Student: The target is a putative pterin-4-alpha-carbinolamine dehydratase from Mycobacteriaceae: MAVLTNDQVDAALVDLPNWERAAGALRRSVKFPAFLDGIDAVRRVAEFAEQKDHHPDIDIRWRTVTFALVTHSAGGITEKDVEMAGEIDRILGL

The starting minibinder is: QVTVVVLDVGDMRIRARLSDGNLKIAVKFANEADEDTAKRYGNRAIAALRANPEFRKALKNPKALDDLPKYMRITSTPDGVLVRVDAPITV

Here is the predicted structure of the unmutated complex.
């Protein structure tokens, strides 16, 4: 799996406008109406991540959940990360 | 070939991708905005791209940008307001 160049990532982010490149990863934070809405969101994303064997880093701070995507084995952002970012948006209705 | 331009203008992050026959623009800003305000930001984003040397160099016919407001769509998201343009480009 090839690491994407910054230009390739920026091109992909046109279709993922709620995601950004931060600290070498694709990152999105979502603030939910209630804490349990965020937990439910994490569970749905986790089920898909297990199915694909590709997992985001997940940070939960009360009602705010932050997803971060990078392919550690490749040492950078890959197409797997871009695909997972899009699937997270779709799963969560975003 | 694909040309990508990323601009930060005020509180707007503007991303544009120009490829054969298509221009996509995405503008996200954190503040909630009514439709008229979001349209103004979208038009400011188009103006910023029009003035950008790298974008102008990639776009052979600058008049192709004159119709872009017709393709503007505004969406509210939990993270704020999103203005998108997805337009065919005839050059």

Tutor: The structures and binding effects are computed rather than measured, and may be mistaken.

Student: Binder Arg15 rests against target Leu13 and Val14, and binder Arg84 against target Pro17. What do Arg15 to Trp and Arg84 to Phe do to the interaction?

Tutor: They greatly loosen the predicted interaction, leaving no reliable pose. Aromatic rings may fit poorly where flexible, charged chains lay.

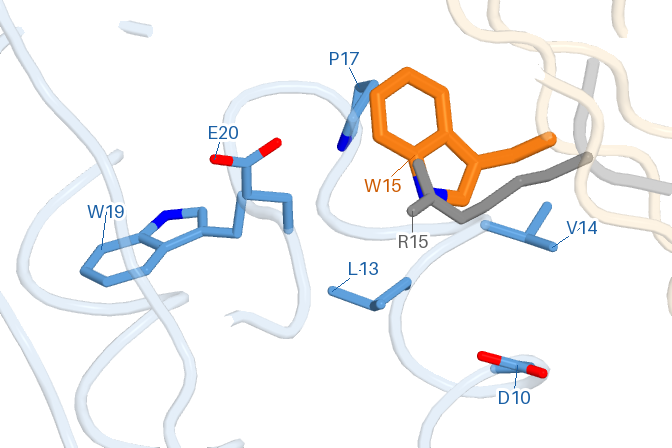
Binder Arg15 to Trp, with the old side chain gray, the new one orange, and target residues, including Leu13 and Val14, blue. The close-ups each come from a single predicted structure, whose polar contacts are dashed; the text counts only contacts that most of the models share.

Student: Binder Arg17 touches target Ala11 and Val14, hydrogen-bonds to Ala11's backbone and salt-bridges to Asp15. Would Arg17 to Gln, with Arg84 to Lys, tighten or loosen the grip?

Tutor: Loosen it sharply, the prediction says, with no dependable placement. Shorter, neutral glutamine cannot form that bridge, though either mutation could be responsible.

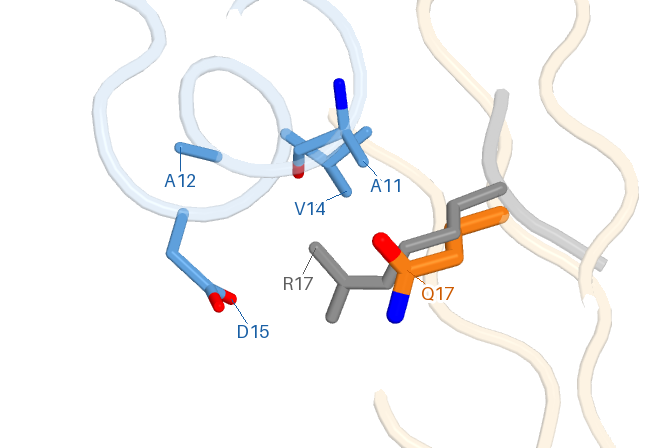
Binder Arg17 to Gln, beside target Ala11, Val14 and Asp15.

Student: Evaluate Lys39 to Arg and Val81 to Thr, at binder helix and strand positions without steady target contact.

Tutor: Predicted affinity increases, and this mutant becomes the template for further mutations. Neither new residue engages the target, so the cause is unclear. Elsewhere, binder Arg15 gains a salt bridge to target Asp10, while binder Pro78 and Asp79 release target Leu94 and Arg28.

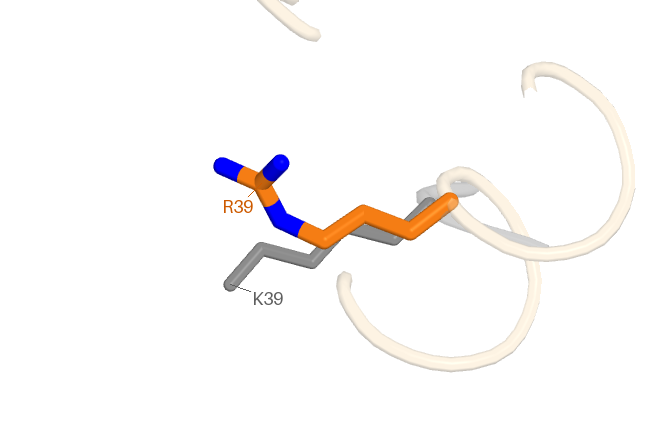
Binder Lys39 to Arg, with no target residue nearby.

Student: What about Arg15 to Lys and Arg84 to Tyr? The first arginine now meets target Asp10 and Leu13, the second Pro17.

Tutor: The modelled interaction loosens. Lysine keeps target Leu13 but trades Asp10 for Glu20 and the Trp19 backbone, while tyrosine only grazes Val14, Asp15 and Pro17. The new bonds may not repay the lost bridge and packing.

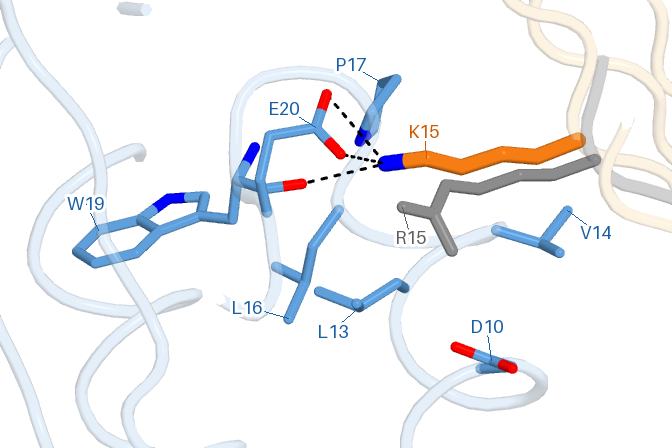
Binder Arg15 to Lys, with target Asp10, Leu13, Trp19 and Glu20.

Student: Would Arg13 to Gln and Asp79 to Ser tighten or loosen the grip? Neither binder residue holds the target steadily.

Tutor: Neither, in the prediction, so the template stays. Both replacements also lack steady contacts. Binder Arg15 exchanges target Asp10 for backbone hydrogen bonds, and binder Lys28 loses a hydrogen bond to target Asn18; these shifts may cancel.

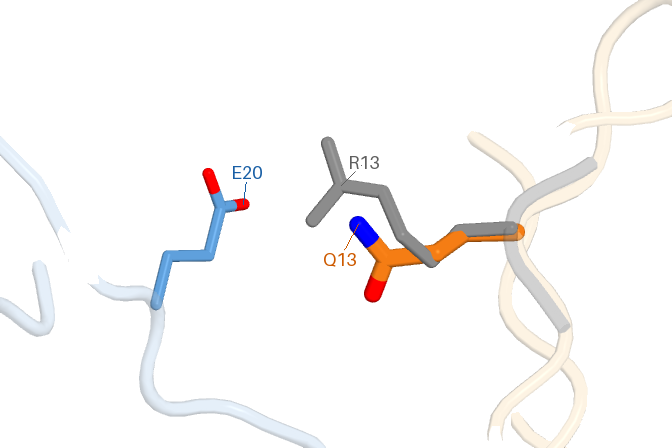
Binder Arg13 to Gln, near target Glu20.

Student: Binder Lys24, on the third strand, salt-bridges to target Asp15. How does affinity respond to Lys24 to Leu, with Arg13 to Lys?

Tutor: Computed affinity falls steeply, and the pose becomes uncertain. Leucine cannot pair with aspartate, a likelier cause than the conservative change at position 13.

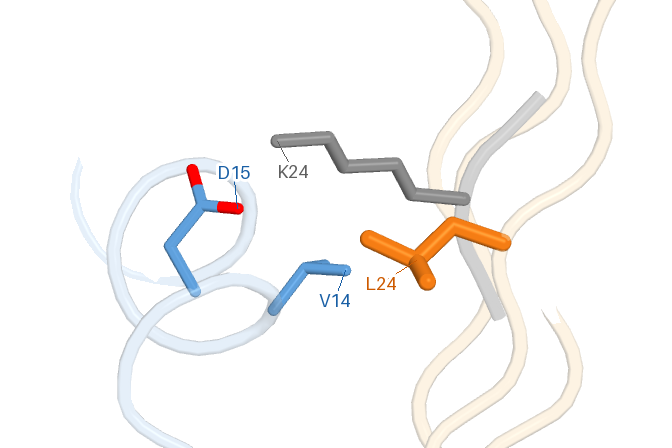
Binder Lys24 to Leu, beside target Val14 and Asp15.

Student: Binder Val6 lies against target Asp10, and binder Arg17 holds target Ala11, Val14 and Asp15. Say what Val6 to Lys and Arg17 to His do.

Tutor: They loosen the predicted interaction severely, and no convincing pose emerges. Histidine probably lacks the reach and charge to replace arginine, though lysine could contribute.

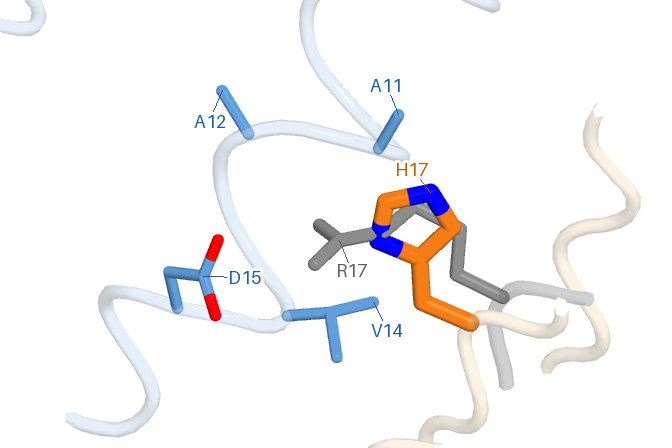
Binder Arg17 to His, beside target Ala11, Val14 and Asp15.

Student: Would Val9 to Leu, in a loop, and Glu54 to Lys, in the second helix, alter the grip? Neither position has a steady target partner.

Tutor: They are predicted to tighten it, and both join the template. They still lack partners, but binder Arg13 gains a hydrogen bond to target Pro17's backbone. Extra positive charge might suit this acidic patch, although neither mutation can be credited alone.

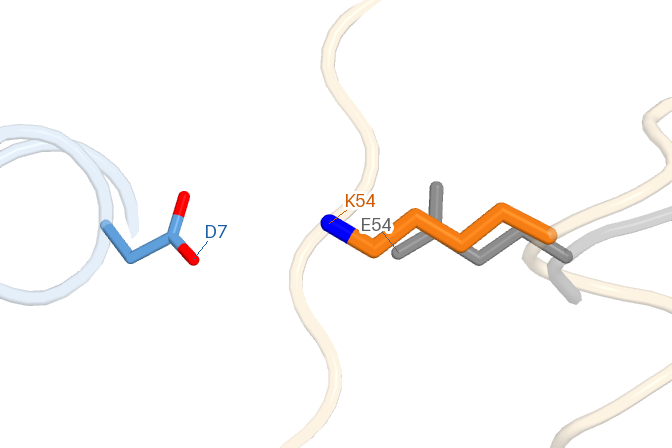
Binder Glu54 to Lys, with target Asp7.

Student: Binder Arg15 touches target Leu13, and binder Leu82 touches target Pro17. Evaluate Arg15 to Glu with Leu82 to Asp.

Tutor: Expected affinity drops greatly, with no trustworthy pose. The new carboxylates may repel the target's acids, and aspartate is a poor partner for proline's nonpolar ring.

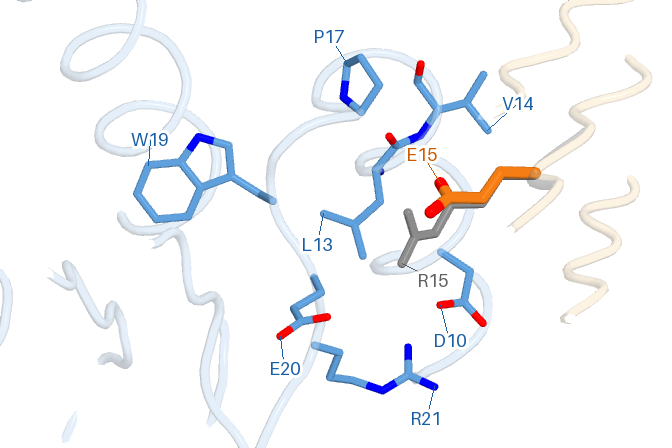
Binder Arg15 to Glu, overlaid on the template's pose near target Asp10, Leu13 and Glu20.

Student: What do Asp20 to Gly and Leu82 to Val do? Binder Asp20 is a loop residue without steady contact, while Leu82 covers target Pro17.

Tutor: They tighten the modelled interaction, and both enter the template. Valine keeps the proline contact, glycine makes none, and binder Ala26 now meets target Val14. A smaller hydrophobic residue or a more flexible loop may help the sheet settle.

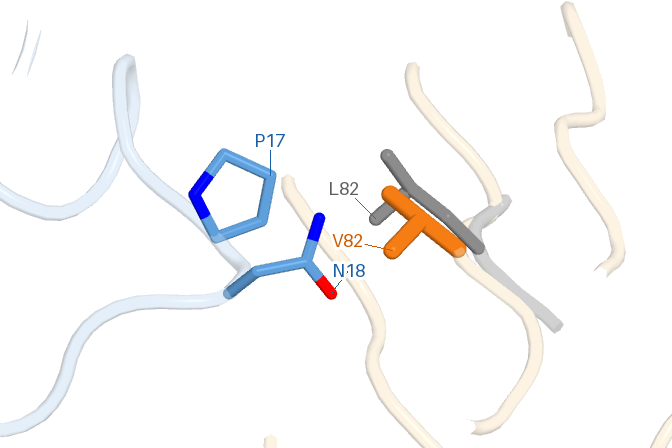
Binder Leu82 to Val, beside target Pro17 and Asn18.

Student: Would Asn43 to Lys and Thr90 to Asp, at helix and loop positions without lasting target contact, tighten or loosen the grip?

Tutor: Likely neither, by the prediction, so the template stands. Binder Val4 picks up target Asp7, but the mutated residues remain unengaged and their charges cancel, which may explain it.

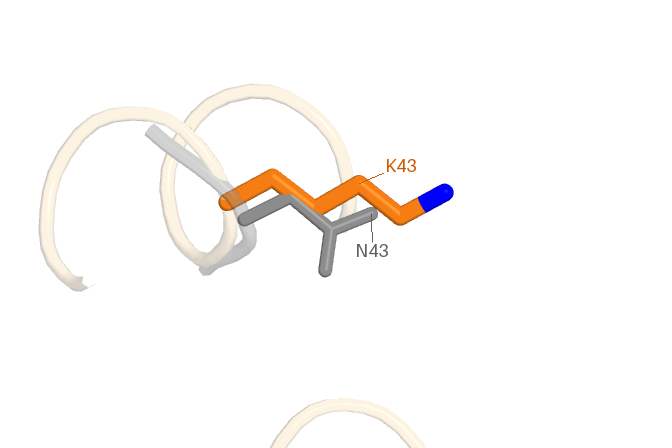
Binder Asn43 to Lys, with no target residue close enough to show.

Student: Assess Val2 to Leu and Phe55 to Met, at loop and helix positions that also lack steady contacts.

Tutor: There is no discernible effect on predicted affinity, and neither is kept. Leucine reaches target Ala11, but this contact apparently adds little.

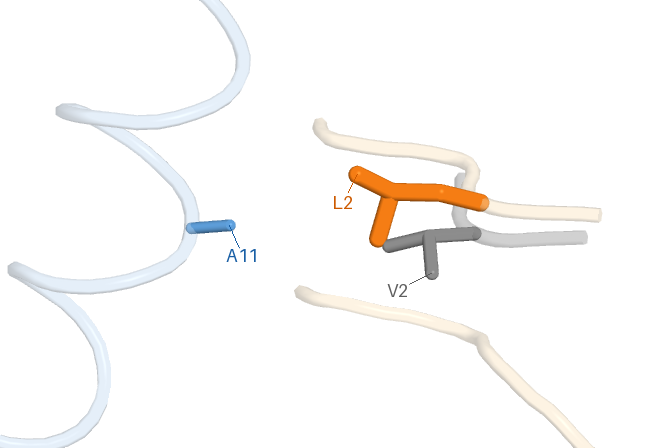
Binder Val2 to Leu, beside target Ala11.

Student: Binder Arg13 now bonds to target Pro17's backbone, and binder Ala26 touches target Val14. What happens with Arg13 to Phe and Ala26 to Leu?

Tutor: The computed interaction loosens greatly. Phenylalanine makes no steady contact, while leucine touches target Val14 and Pro17. Binder Lys28 switches from target Asn18 to the Pro17 backbone, and binder Arg15 bridges to target Asp10. Losing Arg13's bond, or crowding at position 26, may outweigh the gains.

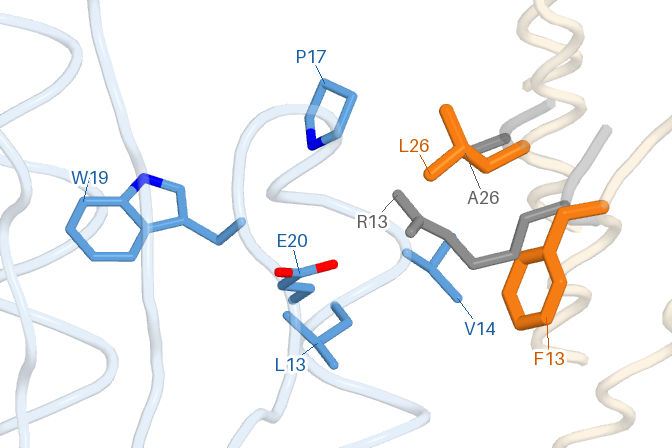
Binder Ala26 to Leu and Arg13 to Phe, with target Val14 and Pro17.

Student: Would Arg13 to Gly and Arg17 to Gln tighten or loosen the grip? The first arginine holds target Pro17, the second Ala11, Val14 and Asp15.

Tutor: Loosen it drastically, as modelled, with no credible pose. The second strand probably loses two anchors, and glycine may also destabilize it.

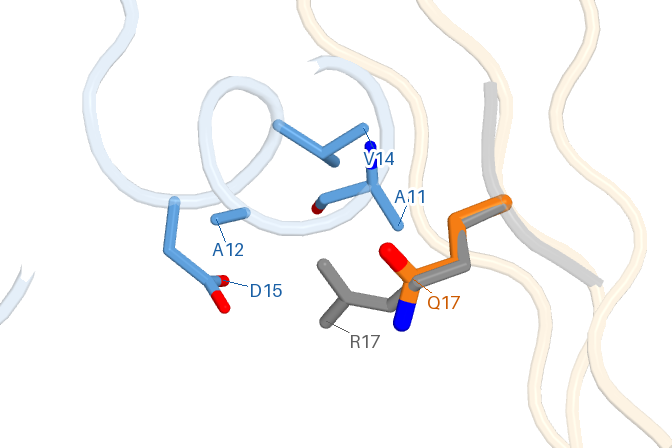
Binder Arg17 to Gln, overlaid on the template's pose near target Ala11 and Asp15.

Student: Evaluate Arg13 to Thr and Arg15 to His. These arginines meet target Pro17 and the Leu13 and Val14 pair, respectively.

Tutor: Predicted affinity decreases sharply. Threonine has no steady partner, and histidine retains only target Val14. Shorter reach and reduced positive charge are plausible causes.

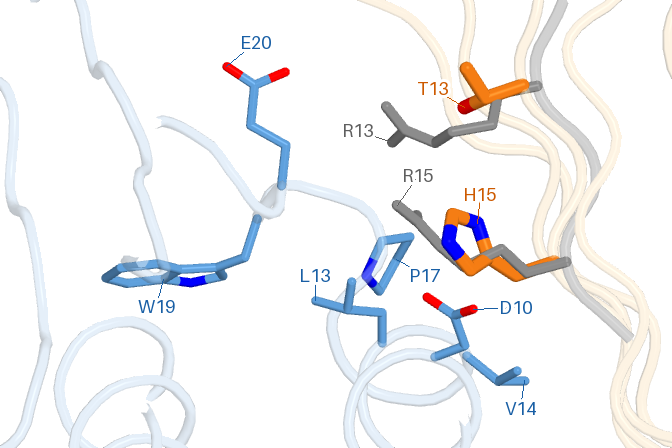
Binder Arg15 to His and Arg13 to Thr, with target Leu13, Val14 and Pro17.

Student: Say what Arg13 to His and Ala16 to Tyr do. The arginine bonds to target Pro17, and the alanine just brushes Val14.

Tutor: They loosen the expected interaction. Histidine loses the bond, and tyrosine still only brushes the valine. Binder Arg15 gains target Asp10 and binder Lys24 gains target Val14, apparently without compensating.

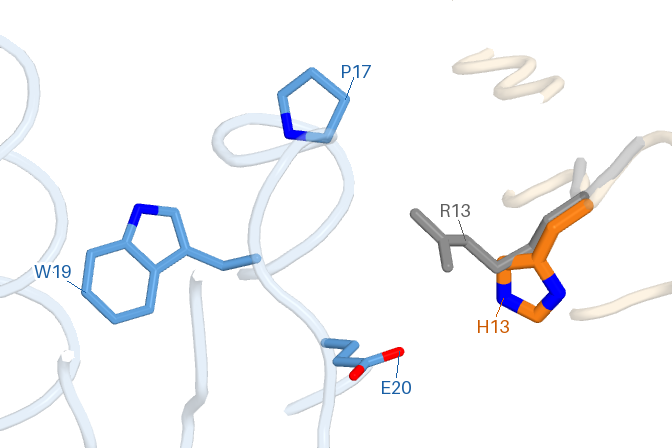
Binder Arg13 to His, near target Pro17, Trp19 and Glu20.

Student: Binder Val6 touches target Asp10, and binder Lys28 hydrogen-bonds to target Asn18. Would Val6 to Lys and Lys28 to Arg change the grip?

Tutor: Probably not; predicted binding holds, and the template stays. Lysine adds a salt bridge to target Asp10, and arginine keeps the Asn18 bond. Binder Arg15 gains backbone hydrogen bonds, while binder Ala26 loses target Val14. Lysine's acceptance here suggests that Arg17 to His drove the loss in their shared mutant.

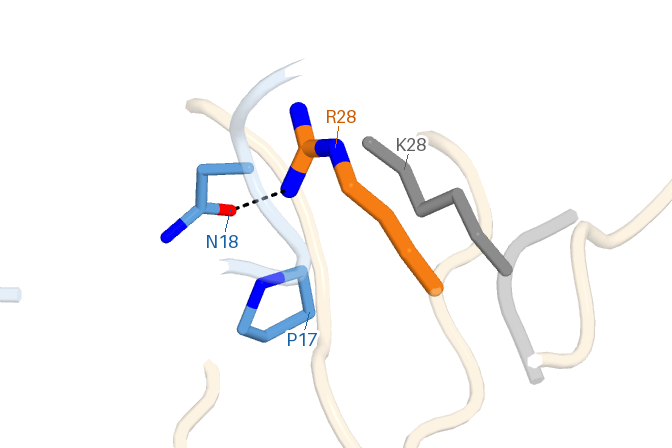
Binder Lys28 to Arg, beside target Pro17 and Asn18.

Student: How do Arg15 to Asp and Lys24 to Ser affect affinity? The arginine lies on target Leu13 and Val14, and the lysine pairs with Asp15.

Tutor: Computed affinity plunges, and the binder has no reliable placement. Adding an acid while removing a salt bridge probably spoils the charge match.

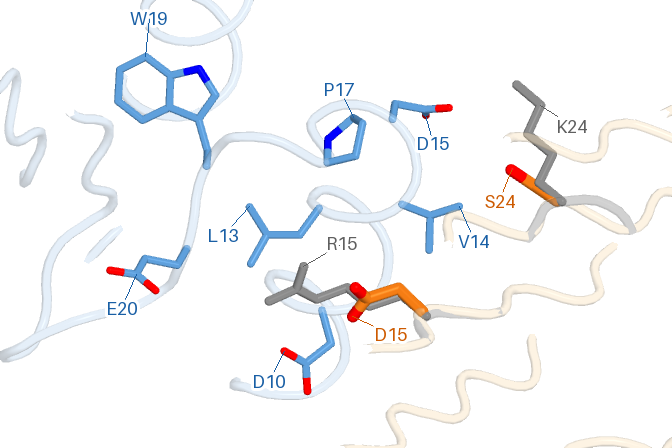
Binder Arg15 to Asp and Lys24 to Ser, overlaid on the template's pose near target Asp10, Val14 and Asp15.

Student: Which design is best overall?

Tutor: The template carrying Lys39 to Arg, Val81 to Thr, Val9 to Leu, Glu54 to Lys, Asp20 to Gly and Leu82 to Val, predicted to bind far better than the start: QVTVVVLDLGDMRIRARLSGGNLKIAVKFANEADEDTARRYGNRAIAALRANPKFRKALKNPKALDDLPKYMRITSTPDGTVVRVDAPITV

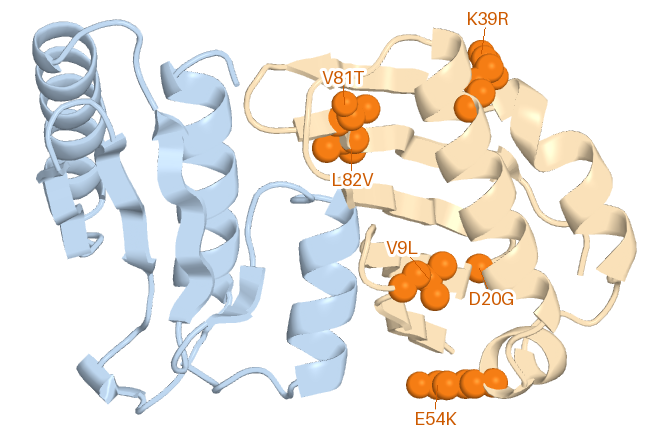
The final complex, with the target pale blue, the binder pale orange and side chains differing from the start as orange spheres.

Student: What does this target want from a binder?

Tutor: The predictions favor a sheet presenting long, positive side chains. Binder Arg17 and Lys24 pair with target Asp15, binder Arg13 bonds to target Pro17's backbone, and binder Arg15 lies across target Leu13 and Val14. Lysine or arginine at binder position 28 can bond to target Asn18.

Around these, they favor compact nonpolar contacts: binder Val4 and Val6 on target Asp10, binder Ala26 on target Val14, and binder Val82, alongside Arg84, on target Pro17. They disfavor acids facing this patch, aromatic replacements for the interface arginines, and losing either partner of target Asp15. Because the mutations come in pairs, each residue's importance remains an inference.